# Designing a minibinder for a bacterial DUF3630 protein

The target is a bacterial DUF3630 domain-containing protein, possibly just one domain of it. Its binding site combines strands bearing aromatic side chains, loops rich in proline and acidic residues, and the end of the chain.

Target sequence: MRTNLEFRSSTLMANPPEDEPQGEATARFLAERLPAHGFEVEKVHAEDWGWRIQIHNEAFPLWIGCGFYPEYPDGVLCFIEPSRPFLRRWFRKIPTQATTEKLADALERIVADSGLAQDLRWWSEKENARG

The starting binder, a 70-residue miniprotein: MIIVLMYRLEGGTIYFVVDGKAYTEKEFRKFYKEKKAEGVEFTVYKHPELPIQTIEEIEKKAKEKIKKLQ

In silico complex, binder last:
């Protein structure tokens, strides 16, 4: 599953806040453009580790995390949750992959078409696998 | 050069491990700024997403990874 998008952006990572986690500019940039790709954004807010885009979805919670990727000073990591092909709800398995793949397509197009990003890559299945 | 092991947990939490100790993004950013001002380079190794686990378990995994890199 494509669930971790890594890229560089000096524009989106400019002016890092002193007292808040990085990723706000990335999260707001994505949130503004996601509706054009068929995704309703419910909320954008800070977490302890970065910024979260909550996306409307009836079957399961769906969201994007945006944060700093430290291999580069301007490194960005965007990740999709859920990151597994199914979720356990008591005695049920709820499939996620069709929805998360559509969101991954939207993310890639938004970022690639923006002109703000360099060196886009999805993490491999090995990089995504649980250790 | 400083080796950073990056661990993302299910639910979004991210830890940066340097010298066998796990740091939050806020703690790591302070360290990162200081070392970049000194001209230090970082090499990042990404771990696959992990289920929720303790900081002690993450630090143990990081120590095993460092042994393999050496």
């Amino acid at each position: 599953m494509r669930t971790n998008l890594e890229f560089r952006s000096s524009t989106l990572m400019a002016n890092p806040p002193e007292d808040e986690p990085q990723g706000e500019a990335t999260a707001r940039f994505l949130a503004e453009r996601l509706p054009a790709h068929g995704f309703e954004v419910e909320k954008v807010h800070a977490e302890d580790w970065g910024w979260r885009i909550q996306i409307h979805n009836e079957a399961f919670p769906l969201w994007i995390g945006c944060g700093f990727y430290p291999e580069y000073p301007d490194g960005v990591l965007c990740f999709i949750e859920p990151s597994r092909p199914f979720l356990r709800r008591w005695f049920r398995k709820i499939p996620t992959q069709a929805t998360t793949e559509k969101l991954a397509d939207a993310l890639e197009r938004i970022v690639a078409d923006s002109g703000l990003a360099q060196d886009l890559r999805w993490w491999s299945e090995k990089e995504n696998a649980r250790g | 050069m400083i080796i950073v092991l990056m661990y993302r947990l299910e639910g979004g939490t991210i830890y940066f491990v340097v010298d066998g100790k796990a740091y939050t993004e806020k703690e790591f950013r302070k360290f990162y700024k200081e070392k970049k001002a000194e001209g230090v380079e970082f090499t990042v190794y990404k771990h696959p997403e992990l289920p929720i686990q303790t900081i002690e378990e993450i630090e143990k995994k990081a120590k095993e990874k460092i042994k393999k890199l050496q």

All structures and binding changes here come from a computational assessment of predicted interfaces, and none is measured. Each step mutates the working design, meaning the best binder so far, and is compared with it.

## Helix 1 and strand 2

Would F28A+K36Q tighten or loosen the grip on the target? Loosen it, by prediction. In the binder's helix 1, F28 rests on target P70, while K36 only grazes target P73. Alanine removes a ring that suits proline's flat face, a plausible cost, but the mutant cannot be placed reliably and neither mutation is tested alone. The starting binder remains the working design.

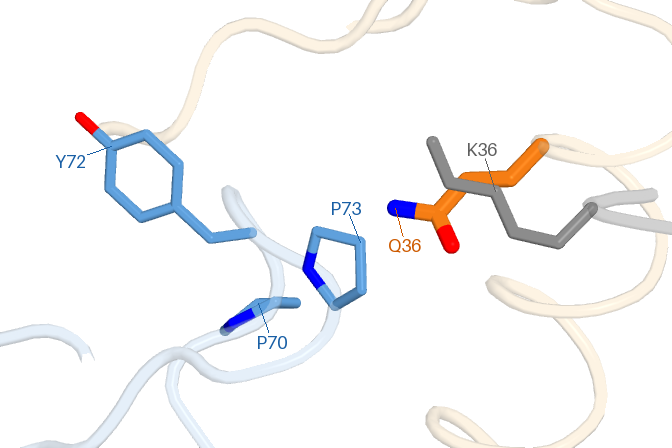
K36Q near target P70, Y72 and P73, with the old side chain gray, the new one orange and target residues blue. Only one of the repeated predictions is pictured each time, with dashes for its possible hydrogen bonds; some don't hold up in repeat predictions, and the text doesn't count them.

Would E10R+F16L+E25H compromise the binder's hold? Yes, it likely would. Binder loop residue E10 forms a salt bridge with target R84, so arginine would bring like charges together. The binder also gives up the F16 ring against target P70, and E25, which lies against target P21 and W49 and hydrogen-bonds to Q22. The new contacts are uncertain, and the set is dropped.

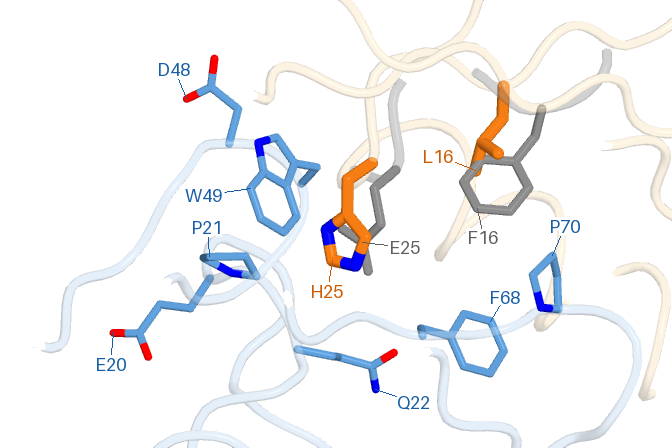
E25H and F16L among target P21, Q22, W49, F68 and P70.

What would F16I+R29S mean for target engagement? Weaker engagement is predicted. From helix 1, binder R29 hydrogen-bonds to the target backbone at P17 and E20, a reach serine probably cannot match. On strand 2, isoleucine keeps position 16 hydrophobic but offers target P70 no ring. No dependable pose confirms either explanation, and neither mutation is kept.

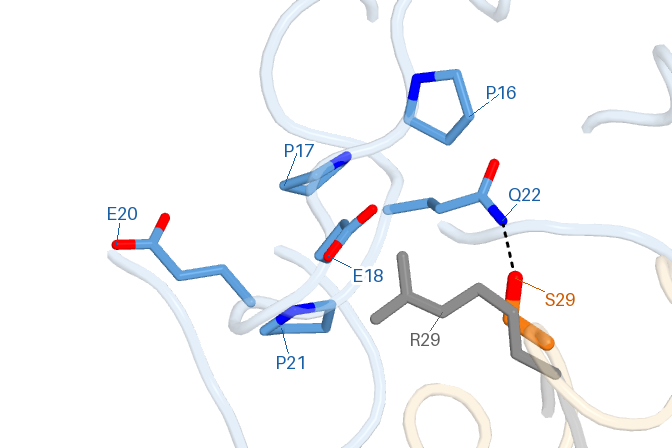
R29S beside target P17, E18, E20, P21 and Q22.

## The loops and the surrounding interface

What's the binding verdict on E10I+T13D? Unfavorable: weaker predicted binding. Isoleucine cannot replace binder E10's charge pairing with target R84. On strand 2, binder T13 only brushes target W49, and aspartate may put a poorly compensated charge beside that ring. The mutant's placement is unresolved, and the working design stands.

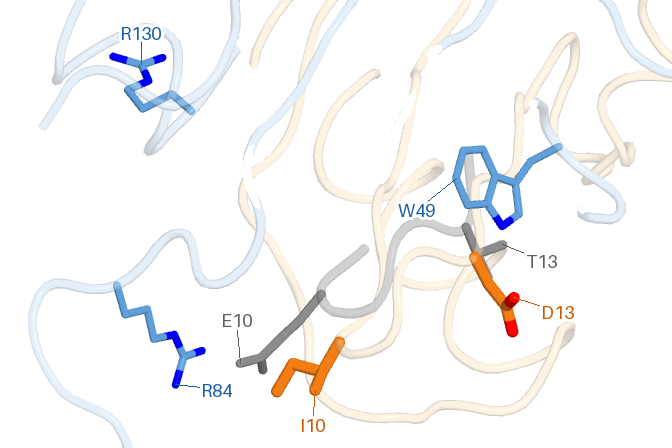
E10I and T13D with target W49, R84 and R130.

Does V44M+P51Q tighten the grip or loosen it? It is expected to loosen it. Binder V44, on strand 4, sits against target P70 and E71, where a long, flexible methionine may fit less neatly. Binder P51 has no lasting target contact, though it could shape its loop. Without a reliable pose the cause stays open, and the pair is set aside.

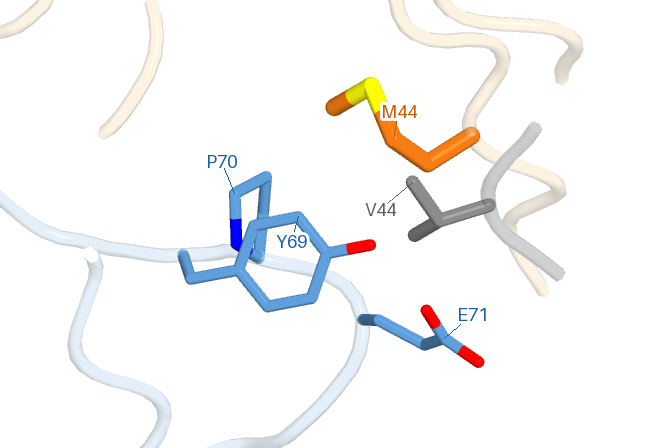
V44M next to target Y69, P70 and E71.

Is E10L+F16I+E49D likely to compromise the hold? Yes, the modelled hold weakens. The binder again loses the acid facing target R84 and the ring on target P70. Its loop residue E49 hydrogen-bonds to target S83 while lying near the like-charged target E81. Aspartate keeps that charge with less reach, although where it settles is unclear. None of these is carried forward.

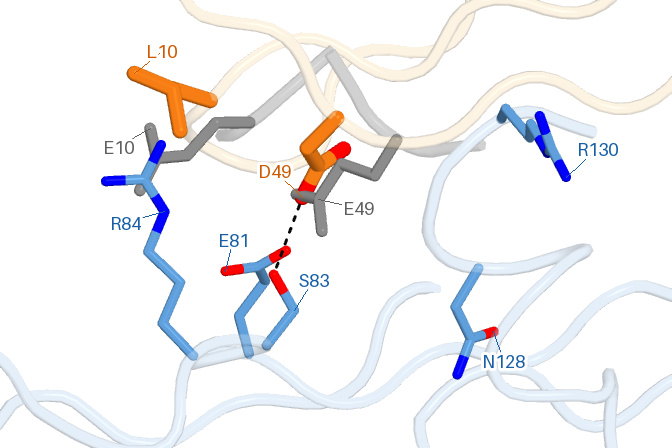
E49D and E10L near target E81, S83 and R84.

How would E10D+E49D affect target engagement? It is predicted to weaken. Both binder loop residues stay negative but shorten by one carbon, which might strain their links to target R84 and S83, respectively. The new geometry is uncertain, but preserving charge appears insufficient for this pair. The working design is unchanged.

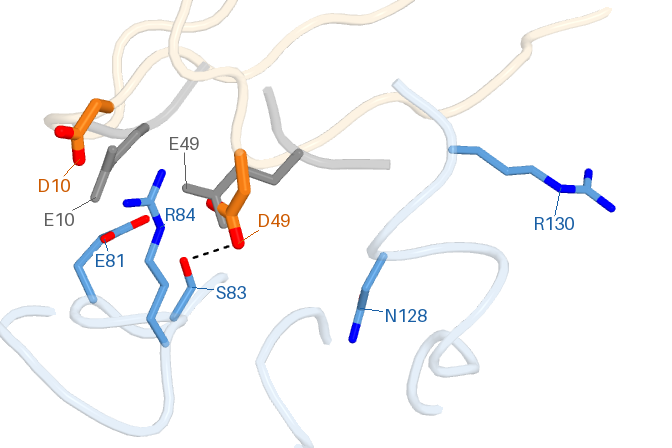
E49D and E10D with target E81, S83, R84 and R130.

What's the verdict on R8E+E25P? Unfavorable, with weaker computed binding. On strand 1, binder R8 leans on target F79 and pairs with target E81, which glutamate would tend to repel. Proline at binder position 25 removes the side chain that bonds to target Q22 and may disturb helix 1. No trustworthy pose emerges, and both are discarded.

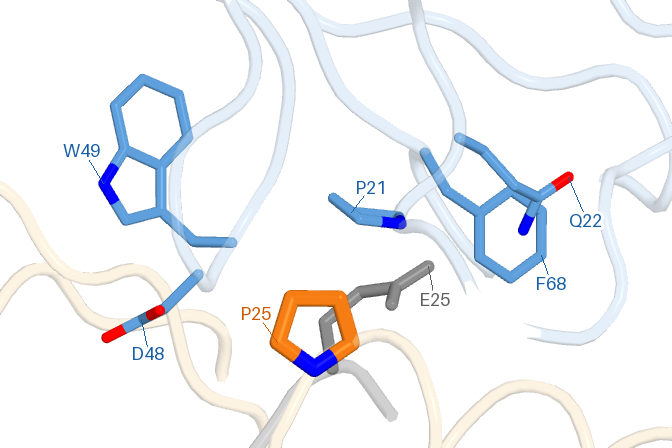
E25P, laid onto the earlier design's pose, near target P21, Q22 and W49.

Would K46E+L50V make the grip tighter or looser? Looser, according to the prediction. Binder K46, on strand 4, lies along target Y69 and W123 and forms salt bridges with target E6 and E127. Reversing its charge could suit nearby target R121 but would oppose both acids. Binder loop residue L50 has no consistent contact, making K46E the likelier cause, though the mutant's contacts are unknown. Neither is adopted.

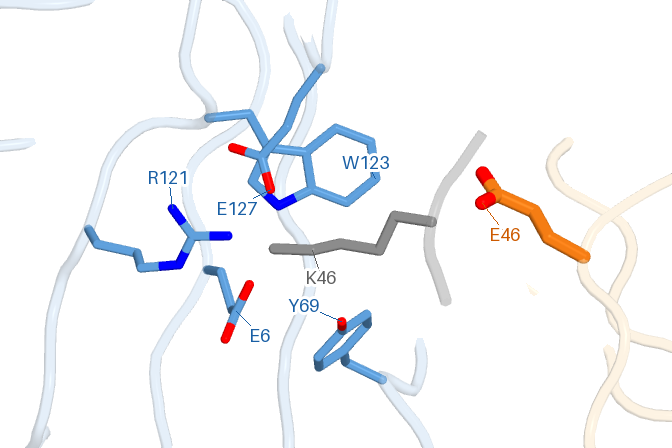
K46E, overlaid on the earlier pose, among target E6, Y69, R121, W123 and E127.

## Around the target's aromatic residues

Would G12M+V44N compromise the hold on the target? Yes, a weaker hold is expected. Binder G12, on strand 2, skims target W49, W63 and F79, and there may be little room for methionine. Asparagine at binder position 44 would put a polar amide against target P70. Both explanations are tentative because the complex is poorly defined, and the working design stays.

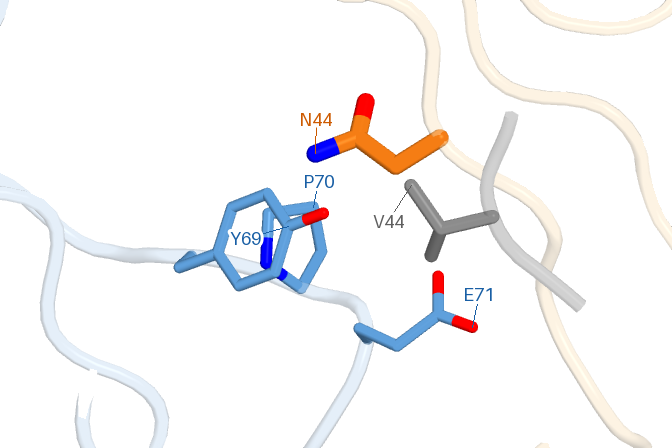
V44N beside target Y69, P70 and E71.

What do you predict for engagement after M6E+Y32V+P48K? The computed engagement is weaker. Binder M6 on strand 1 meets target Y69, binder Y32 in helix 1 meets target F68, and binder P48 in a loop nestles against target N128, A129 and R130. Adding charges and removing a ring could spoil this packing, but no firm pose shows how. The set is dropped.

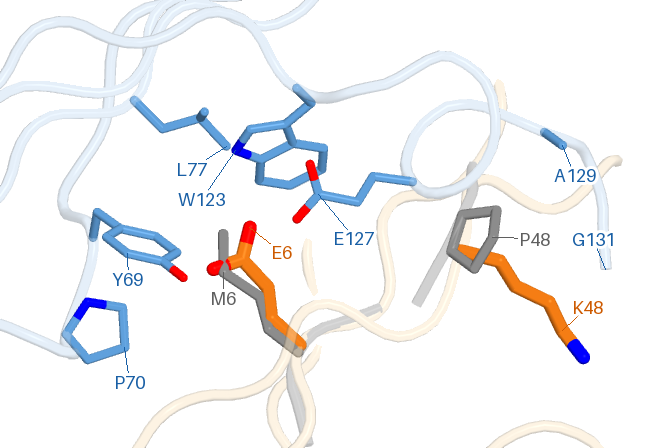
P48K and M6E, placed on the earlier pose, with target Y69, L77, W123 and A129.

What's the binding verdict on M6Y+I14V+F16Y? Favorable: much stronger predicted binding. Binder Y6 keeps methionine's contact with target Y69 and also reaches L77 and W123. On strand 2, binder V14 rests on target W49, whereas isoleucine met F79. Binder Y16 retains a ring on target P70 and adds a hydrogen bond to the target's F68 backbone, presumably through its hydroxyl.

Binder K46 gains packing against target E127, while the salt bridges from binder R8, E10 and K46 to target E81, R84 and E6, respectively, disappear. Broader packing and the new hydrogen bond may outweigh those losses, but no single mutation can take the credit. All three enter the working design.

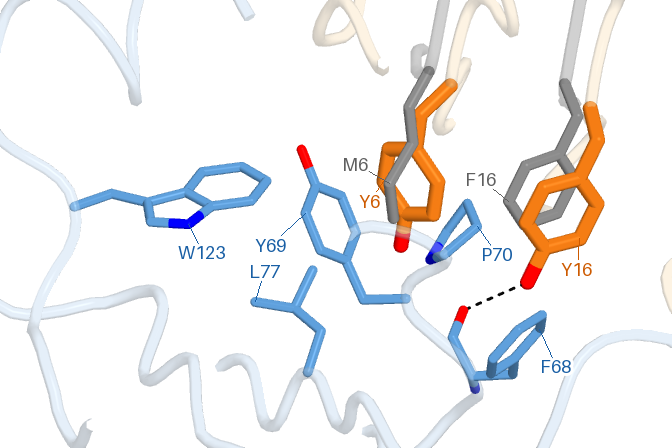
M6Y and F16Y with target F68, Y69, P70, L77 and W123.

Would E25N+R29E+Y32L tighten or loosen the grip? Loosen it, as modelled. Along helix 1, binder N25 still touches target W49 but loses P21 and Q22. Binder E29 lacks arginine's hydrogen bonds to the target backbone at P17 and E20, as expected of a side chain that cannot donate to carbonyls. Binder L32 keeps target F68 but gives up P70 and P73. The helix seems less well anchored, and these mutations are left behind.

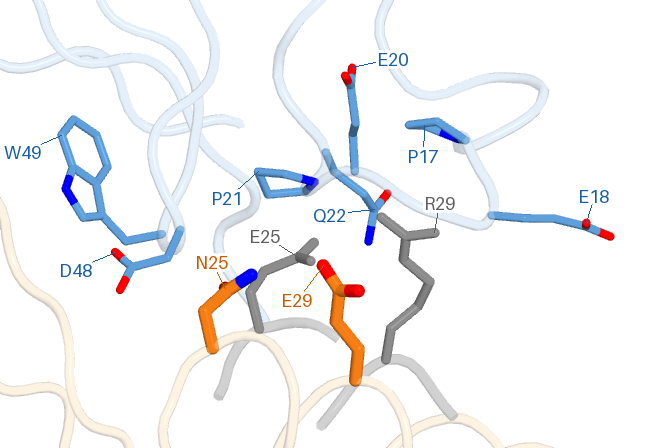
R29E and E25N near target P17, E20, P21, Q22 and W49.

## The target's chain end and the rest of the site

Would T43E+E49R likely compromise the hold? Unlikely; the predicted hold tightens greatly. In the working design, binder E49 only grazes target A129 and R130. Binder R49 packs against target R84 and A129, hydrogen-bonds to the target's S83 backbone, and forms a backbone-to-backbone bond with target R130. These gains apparently outweigh the like charge of target R84.

Binder P48 also settles against target R130, while binder K46 loses a hydrogen bond to target Y69. Position 43, on the binder's strand 4, has no stable target contact before or after. The contacts therefore point to E49R, though a contribution from T43E cannot be excluded. Both join the working design.

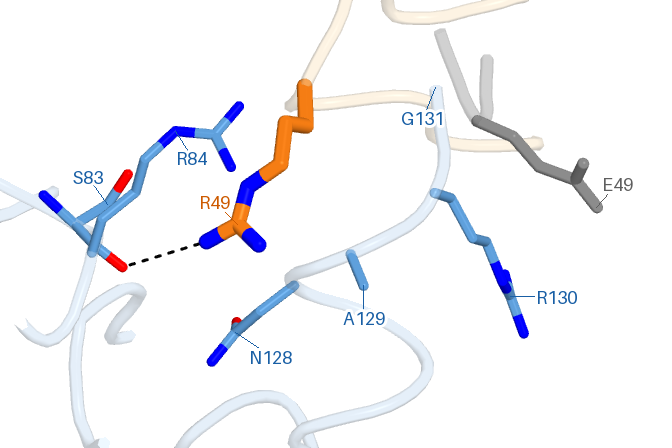
E49R, with the old binder laid onto the new pose, near target S83, R84, A129 and R130.

What follows for target engagement from V44I+K46G? Far weaker engagement is predicted. Glycine erases binder K46's packing against target Y69, W123 and E127, along with the E127 salt bridge. Binder I44 keeps target P70 but loses Y69. Elsewhere, binder E25 loses contacts with target Q22, and binder R49 trades its bond to target S83 for a salt bridge with E81. Losing lysine's long, charged side chain is plausibly the main cost. Neither mutation stays.

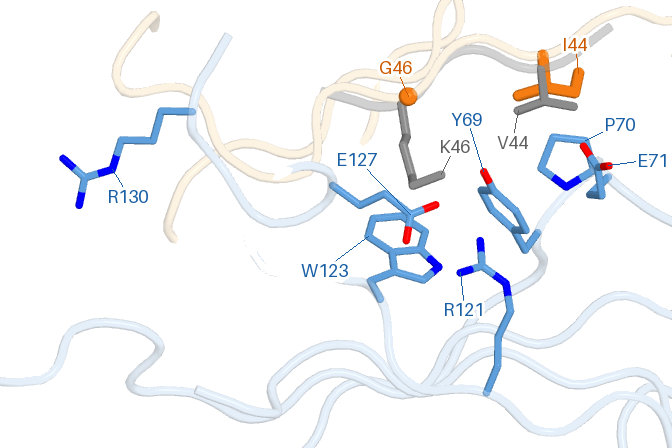
K46G and V44I among target Y69, P70, W123 and E127.

What's the verdict on E25D+F28Y? Unfavorable: computed binding is much weaker. In helix 1, binder D25 retains target W49 but loses the packing against P21 and Q22 and the hydrogen bonds to Q22. Asparagine behaves similarly, suggesting that glutamate's length matters. Binder Y28 covers target F68 and P70 just as phenylalanine does. Binder Y32 gains a bond to the target's Y72 backbone, but binder Y6 slips off target Y69. The pair is not retained.

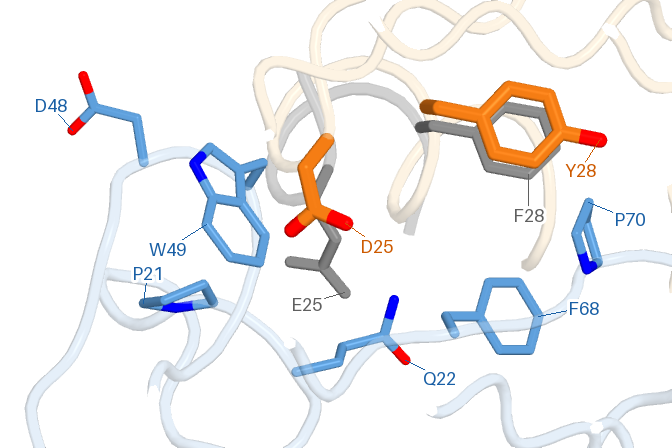
E25D and F28Y with target P21, Q22, W49, F68 and P70.

Does R8N+P48L tighten or loosen the grip? It loosens the predicted grip considerably, and the direct contacts do little to explain why. Binder N8 preserves arginine's contacts with target N4 and F79. Binder L48 still meets target W123 and N128, exchanging packing against target R130 for a backbone bond. However, neighbouring binder R49 loses target S83 and R84, so proline may help position this loop. The working design stands.

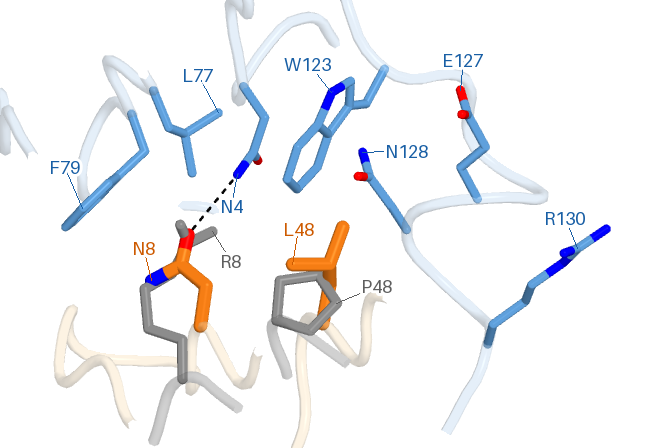
P48L and R8N near target N4, F79, W123, N128 and R130.

## The whole interface

The best design overall carries M6Y+I14V+F16Y+T43E+E49R and is predicted to bind far better than the starting binder, with a confidently modelled interface.

Final sequence: MIIVLYYRLEGGTVYYVVDGKAYTEKEFRKFYKEKKAEGVEFEVYKHPRLPIQTIEEIEKKAKEKIKKLQ

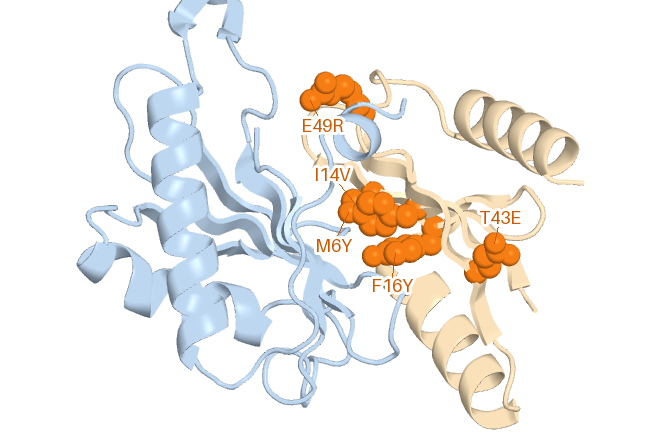
The final complex, with the target pale blue, the binder pale orange and side chains that differ from the start as orange spheres.

Because the mutations come in groups, preferences at single positions are inferences. On the binder's strands, the predictions favor tyrosine at 6 to span target Y69, L77 and W123, and tyrosine at 16 to cover target P70 while bonding to the backbone. Compact valines suit binder positions 14 and 44. Lysine at 46 offers a carbon chain to the target's rings and a positive tip to its E127.

In the binder's helix 1, they favor aromatic rings at 28 and 32 around target F68 and P70, with the long polar side chains of binder E25 and R29 reaching the target loop from P17 to Q22. In the binder loop after strand 4, they favor P48 followed by R49, engaging the target's chain end and its S83 backbone.

The predictions disfavor combinations that shorten binder positions 25 or 29, strip rings from 16, 28 or 32, or replace binder V44, K46 or P48. They favor close packing and hydrogen bonds to the target's backbone, even when some salt bridges are lost along the way.